Student: The target is very short patch repair endonuclease from Alphaproteobacteria.

Target sequence: MADVHTPAQRQLNMQRIRARNTRPEIHVRRLLHRNGLRFRLHRRDLPGSPDIVLPRHHLALFVHGCFWHGHACPMFKVPATRTEFWLAKIATNKARDQRAVEALRALGWRCGCVWECAVKGPGRLSEEVLAVRLAQLVRSDAQTFNVRGETANSSKTGPA

Starting binder: QEEYEYRRLKSVEELKELIEENGGATISVVWPNADGKEYEFDIPVDKEDLEDIDEMMEGLAEMANEIYAYVYRDGNIIIALFYFKDGKLILR

Folding the sequences together gives this model.
């Protein structure tokens, strides 16, 4: 089928897609960089091949899609068609995630996760809030942590 | 600096070809919510997912308002737009 869109319509479709399609990993990297946090990418030699590694903080950081990794949040719904297939596939991903965290912890690494819902969707955090929270968690003693999207009243406590 | 390449997919088989050619793709799904709003999710897929793509698209097509795919290739972003209803591809 030939492309029936005009050049102007294609440009508008691209703008719409770009506005909606925030890449969570890129977003997180940008915020870490702006906070002066040094990181390395794609350490394939570590269990789970973490998306981001902060060696000074001995931290492996994952950026997970909420649907694909079965995160209990408003962005996750199980498809009504082929439900057992989807549950099995998501369960496999979750088991792999758990094994990766266990292996990293056995090697002495801290493990953090930034969920897609923190970056986009109705509970997304502002860049300012996310940047502050990431910096605080990276610099803390927390051995594991999760950064997720929030409702209006639940997580806007002080400058943490 | 980046140029977008726009491609319309005619079938799930063409999506599989896109995944094979590029070593993967990101499937973006626009999902309706009970609150009348929409959410967009990304599902990264690679060659290991090829045997499951038909079942994945069938399940997503029943619930999604919009499905599209994109991939980076040679400094370009390729955006393939498609949408399914009742197991059939609906062209945009």
């Amino acid at each position: 089928m030939a492309d029936v869109h005009t050049p102007a319509q294609r440009q508008l479709n691209m703008q719409r897609i770009r506005a909606r399609n925030t890449r969570p990993e890129i977003h997180v990297r940008r915020l870490l960089h702006r906070n002066g946090l040094r990181f390395r990418l794609h350490r394939r030699d570590l269990p789970g091949s973490p998306d981001i590694v902060l060696p000074r903080h001995h931290l492996a950081l994952f950026v997970h899609g909420c649907f694909w990794h079965g995160h209990a949040c408003p962005m996750f719904k199980v498809p009504a068609t082929r439900t057992e297939f989807w549950l099995a596939k998501i369960a496999t991903n979750k088991a792999r995630d758990q094994r990766a965290v266990e292996a990293l912890r056995a090697l002495g690494w801290r493990c953090g996760c930034v969920w897609e819902c923190a970056v986009k969707g109705p509970g997304r955090l502002s860049e300012e809030v996310l940047a502050v929270r990431l910096a605080q968690l990276v610099r803390s003693d927390a051995q594991t942590f999760n950064v997720r999207g929030e409702t209006a009243n639940s997580s806007k406590t002080g400058p943490a | 600096q980046e140029e977008y390449e726009y491609r319309r997919l005619k079938s799930v088989e063409e999506l599989k070809e896109l995944i094979e050619e590029n070593g993967g793709a990101t499937i973006s799904v626009v999902w309706p919510n009970a609150d009348g709003k929409e959410y967009e999710f990304d599902i990264p897929v690679d060659k290991e997912d090829l045997e499951d793509i038909d079942e994945m698209m069938e399940g997503l097509a029943e619930m999604a308002n919009e499905i599209y795919a994109y991939v980076y290739r040679d400094g370009n972003i390729i955006i393939a737009l498609f949408y399914f209803k009742d197991g059939k591809l609906i062209l945009r």

Tutor: All the structures and binding outcomes here come from computation, not from measurement.

Student: Is the binder's p.Glu55Pro and p.Met63Leu variant predicted to weaken or strengthen association with the target?

Tutor: Neither, so the starting design remains the running best. In the binder's second helix, Pro55 still lies against target Arg82 and Phe85 but lacks glutamate's salt bridge to Arg82. Leu63 keeps target Pro79 and trades Ala80 for Lys77.

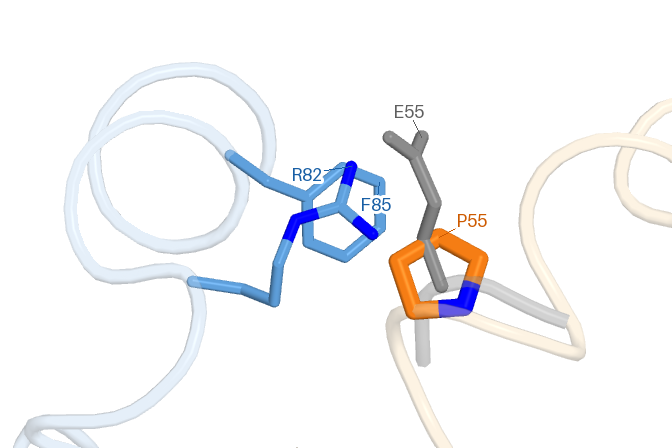
The p.Glu55Pro swap beside target Arg82 and Phe85, with the old side chain gray, the new one orange and target residues blue. Each close-up shows one of several predicted models, with close polar atoms joined by dashes; only those that persist from model to model count as bonds in the text.

Student: Comment on whether p.Ala34Asp with p.Tyr39Ile favours or disfavours predicted binding.

Tutor: It does neither, and both are left behind. Binder loop position 34 has no lasting target contact with either residue. In the third strand, Ile39 reaches target Met75 where tyrosine had no stable partner, without evident benefit.

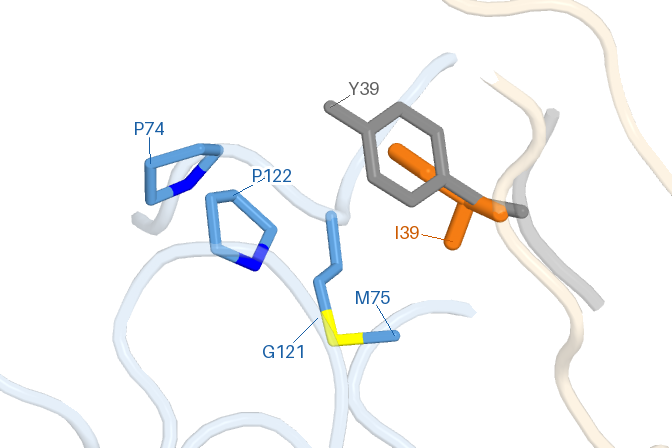
The p.Tyr39Ile swap with target Pro74, Met75, Gly121 and Pro122.

Student: Is predicted binding preserved, improved or reduced following p.Glu55Ile and p.Met63Phe?

Tutor: Greatly improved, and this becomes the running best. Ile55 gives up the salt bridge but rests against target Arg82 and Phe85, while Phe63 meets target Lys77 and Pro79. Elsewhere, binder Arg8 pairs with target Asp3, and binder Tyr39 reaches target Gly121.

Proline and leucine touched the same residues, so shape may be what matters. Isoleucine suits a helix better than proline, and an aromatic ring offers a broad face to the target's proline and lysine. Neither swap can take the credit alone.

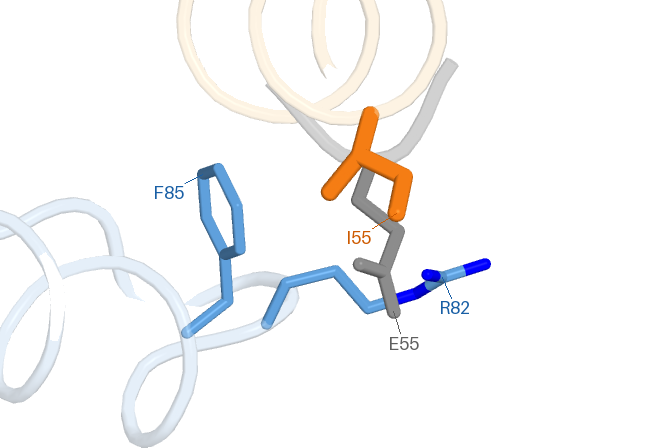
The p.Glu55Ile swap with target Arg82 and Phe85.

Student: Would the p.Glu58Asp variant be expected to bind less well than the running best?

Tutor: No, about as well, so Glu58 stays. In the binder's second helix, glutamate leans on target Thr81, which the shorter aspartate only grazes. That contact seems to contribute little.

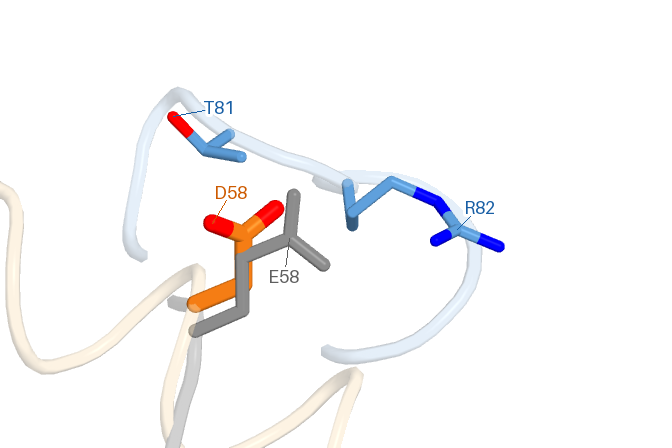
The p.Glu58Asp swap with target Thr81 and Arg82.

Student: Do p.Glu66Gly and p.Tyr68Val together weaken or strengthen the modelled association?

Tutor: They weaken it and are dropped. Both sit in the binder's fourth strand. Glycine removes Glu66's salt bridges to target Arg16 and Arg20, while the smaller Val68 still touches target Ile17. The binder shifts position, and its Glu38 picks up Arg16. Lost charge pairing, reduced packing or a more flexible strand could each be responsible.

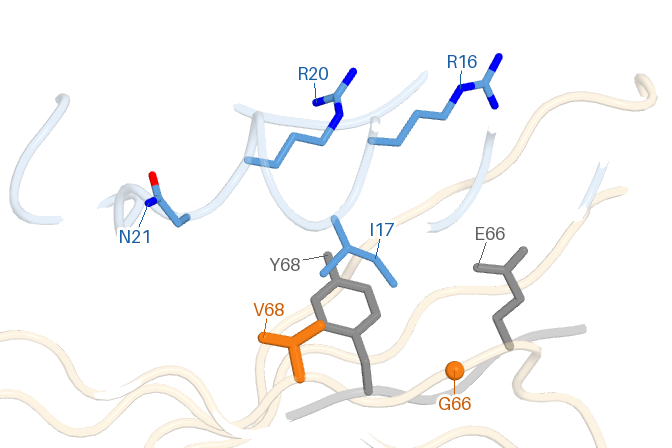
The p.Glu66Gly and p.Tyr68Val swaps with target Arg16, Ile17, Arg20 and Asn21.

Student: Does p.Leu60Met favour or disfavour binding in the predictions?

Tutor: It disfavours binding, so Leu60 stays. Either side chain in the binder's second helix touches target Trp86, so the local contacts don't explain the drop. Perhaps branched leucine fits against the ring more snugly than flexible methionine.

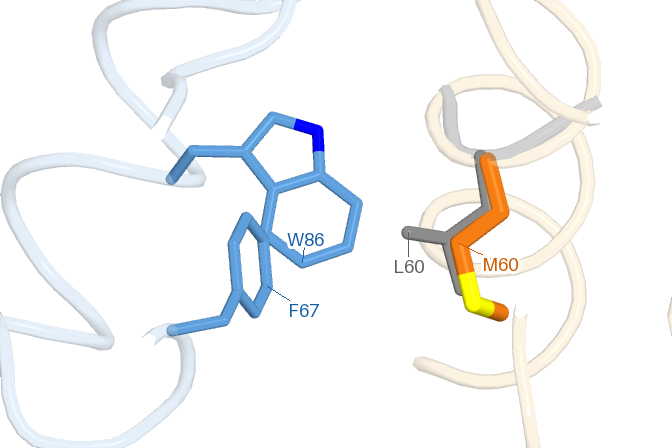
The p.Leu60Met swap with target Phe67 and Trp86.

Student: Following p.Asp52Phe, is computed binding preserved, improved or reduced?

Tutor: Reduced, and the swap is discarded. Asp52, in the same binder helix, lies against target Phe85 and forms a salt bridge with target Lys89. Phenylalanine keeps only the Phe85 contact, and binder Val30 and Glu40 lose touch with target Arg20. This trial alone cannot separate the missing charge from the added bulk.

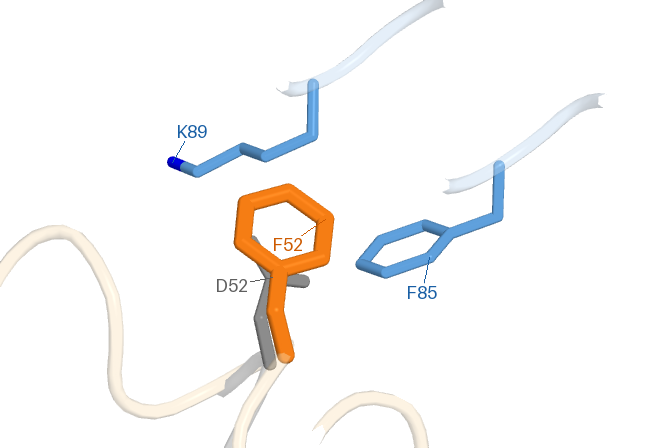
The p.Asp52Phe swap with target Phe85 and Lys89.

Student: Would p.Tyr72Phe give poorer predicted binding than the running best?

Tutor: No, about the same, and Tyr72 is kept. In the binder's fourth strand, tyrosine rests on target Ile26, whereas phenylalanine merely brushes target Arg23. Neither the hydroxyl nor the Ile26 contact appears essential.

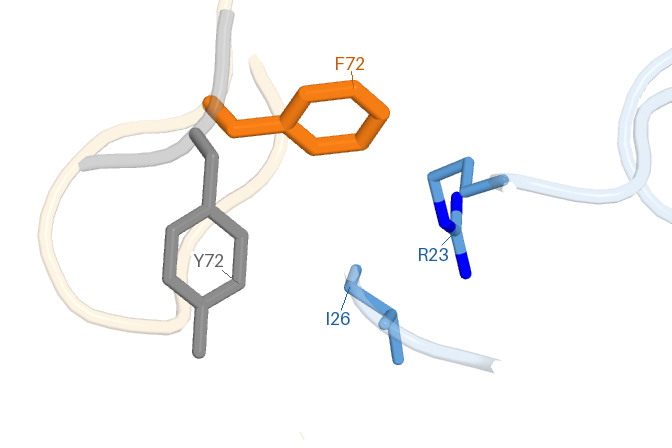
The p.Tyr72Phe swap with target Arg23 and Ile26.

Student: Is p.Leu60Trp predicted to weaken or strengthen the association?

Tutor: To weaken it, so leucine stays again. Tryptophan keeps target Trp86 and adds target Phe67, but binder Tyr39 loses target Gly121 and binder Glu58 loses target Thr81. With methionine also worse, I infer that this spot rewards leucine's compact shape more than greater hydrophobic reach.

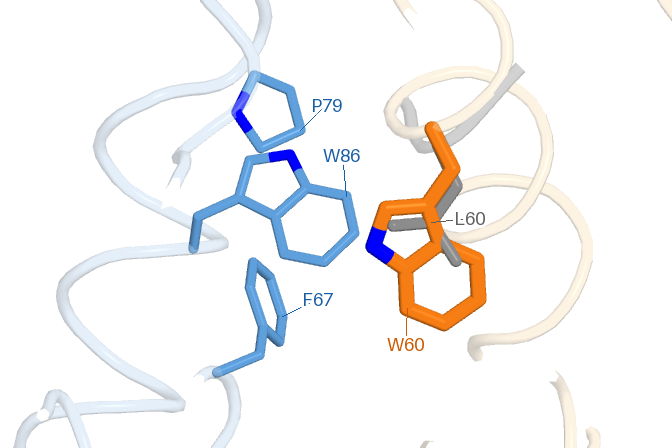
The p.Leu60Trp swap with target Phe67, Pro79 and Trp86.

Student: Comment on whether p.Asp35Ile is expected to favour or disfavour binding.

Tutor: It disfavours binding and is not kept. Asp35, in a binder loop, only skims target Pro122, and isoleucine finds no lasting partner. So faint a contact hardly explains the result. Aspartate may suit the loop's shape better, and distant contacts with target Arg16 and Arg23 also disappear.

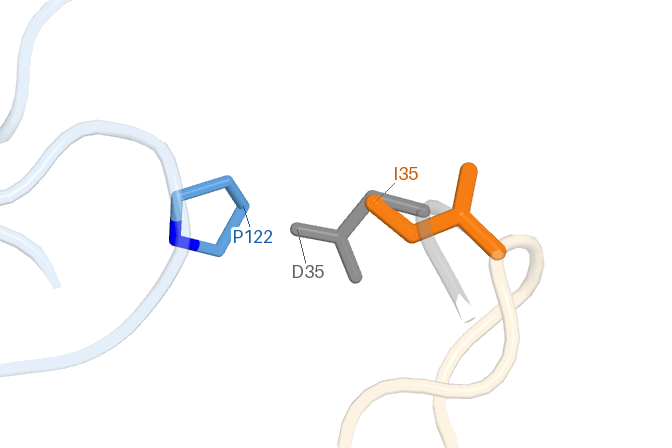
The p.Asp35Ile swap with target Pro122.

Student: Is modelled binding preserved, improved or reduced with p.Glu62Ser?

Tutor: Improved, making this the new running best. In the binder's second helix, Glu62 touches target Ala80 and hydrogen-bonds to target Thr81, including its backbone. Serine keeps just a hydrogen bond to Thr81, while binder Glu58 now settles against target Arg82. A small polar side chain may let the helix sit more comfortably against this target loop.

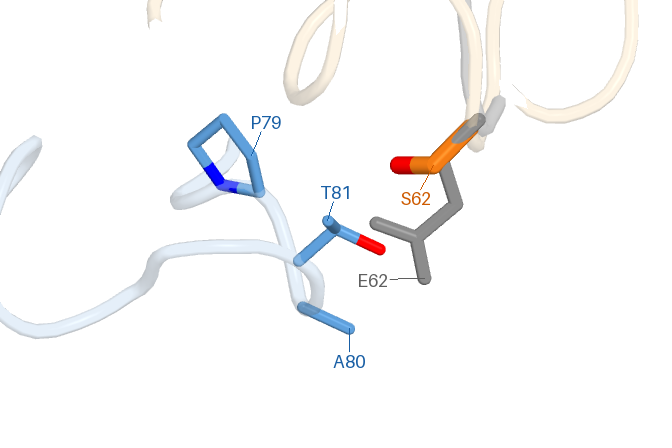
The p.Glu62Ser swap with target Pro79, Ala80 and Thr81.

Student: Would a variant with p.Trp31Tyr and p.Glu58Asp be expected to bind less well than the running best?

Tutor: No, about as well, and neither is adopted. In the binder's second strand, Trp31 covers target Met75 and Lys77, while the smaller tyrosine keeps only Lys77. Asp58 retains glutamate's salt bridge with target Arg82, and its backbone hydrogen-bonds to target Thr81.

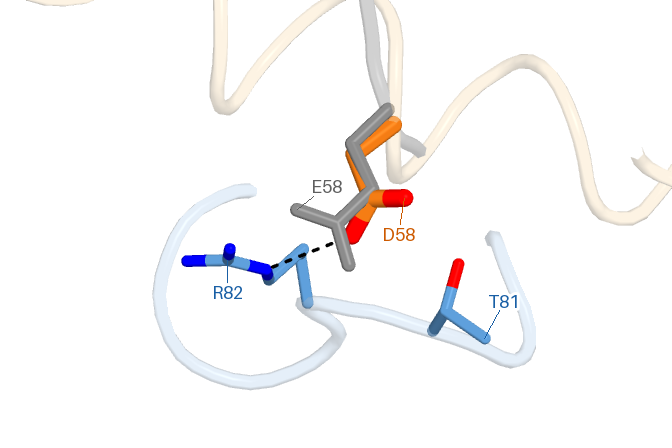
The p.Glu58Asp swap with target Thr81 and Arg82.

Student: Does p.Glu58Asp alone, now with Ser62 in the binder, weaken or strengthen the predicted association?

Tutor: It does neither, so Glu58 remains. Aspartate loses the contact with target Thr81 but still lies against target Arg82 and pairs with its charge. Either acid seems able to serve.

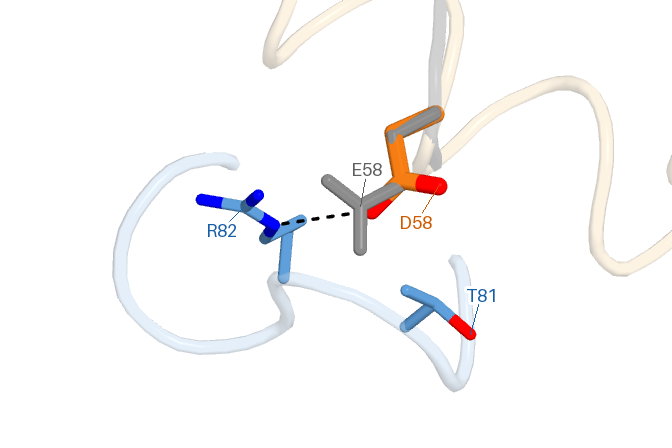
The p.Glu58Asp swap with target Thr81 and Arg82.

Student: Do p.Tyr39Lys and p.Ser62Glu together favour or disfavour computed binding?

Tutor: They strongly disfavour it, and both are dropped. Binder Tyr39 by now lies across target Met75, Gly121 and Pro122, whereas lysine only grazes target Pro74. Glu62 regains its contacts with target Ala80 and Thr81, while binder Glu58 no longer rests against target Arg82. Restoring Glu62 undoes an earlier gain, but the size of the fall suggests that replacing a ring with a charge on this nonpolar patch also costs something.

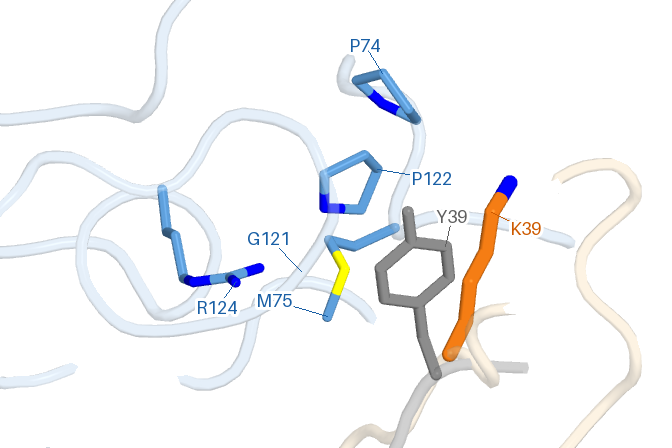
The p.Tyr39Lys swap with target Pro74, Met75, Gly121, Pro122 and Arg124.

Student: Is predicted binding preserved, improved or reduced following p.Asp52Lys?

Tutor: Preserved, and Asp52 stays. Lysine keeps the contact with target Phe85 and loses the salt bridge to target Lys89. Since reversing the charge is tolerated, that bridge seems dispensable. Phenylalanine's penalty more likely reflects its rigid bulk or nonpolar character.

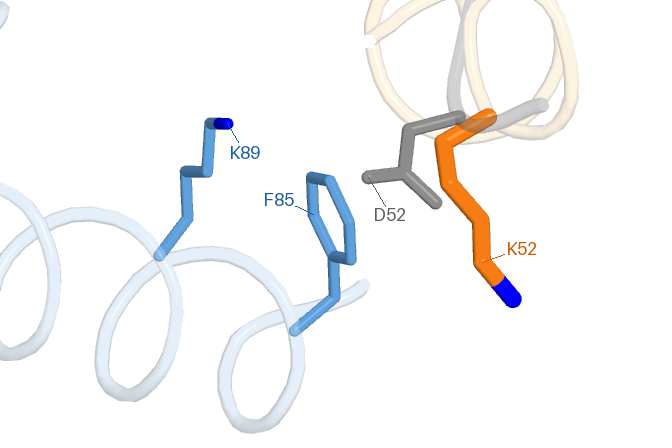
The p.Asp52Lys swap with target Phe85 and Lys89.

Student: Would p.Asp52Glu with p.Glu58Asp be predicted to bind less well than the running best?

Tutor: No, about as well, so the running best stands. Glu52 keeps aspartate's contacts with target Phe85 and Lys89, and Asp58 keeps target Arg82 while losing Thr81. Binder Glu40 gains a salt bridge to target Lys120, with no clear benefit.

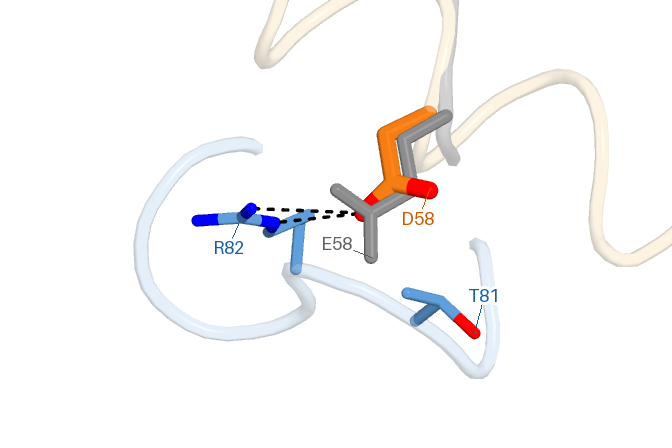
The p.Glu58Asp swap with target Thr81 and Arg82.

Student: Which design is best overall?

Tutor: The one carrying p.Glu55Ile, p.Glu62Ser and p.Met63Phe. It has a confidently modelled interface and is predicted to bind far better than the start.

Final binder: QEEYEYRRLKSVEELKELIEENGGATISVVWPNADGKEYEFDIPVDKEDLEDIDIMMEGLASFANEIYAYVYRDGNIIIALFYFKDGKLILR

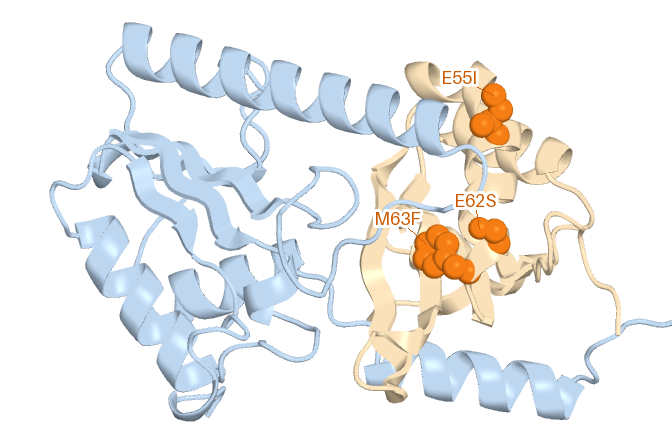
The whole final complex, with the target pale blue, the binder pale orange and side chains that differ from the start as orange spheres.

Student: What does this target want from a binder?

Tutor: The predictions favour a closely fitting nonpolar face on the binder's second helix. Binder Met56 and Leu60 meet the target's aromatic patch of Phe67, Trp68, Phe85 and Trp86. Ile55 and Phe63, favoured as a pair, lie against target Arg82 and Phe85, and Lys77 and Pro79, respectively. Binder Phe41, Ile43 and Pro44 also cover the aromatic patch, though like Met56 they are untested.

Around that core, the predictions favour a small polar serine at binder position 62 for target Thr81, and probably Tyr39 over target Met75, Gly121 and Pro122. They also favour keeping binder Glu66 and Tyr68 together, facing target Arg16, Arg20 and Ile17. Binder position 58 accepts either acid, and 52 accepts either charge.

In the binder, they argue against methionine or tryptophan at 60, phenylalanine at 52, isoleucine at 35 and glutamate at 62, especially alongside lysine at 39. An added contact or salt bridge does not by itself improve predicted binding, and fit appears to matter more.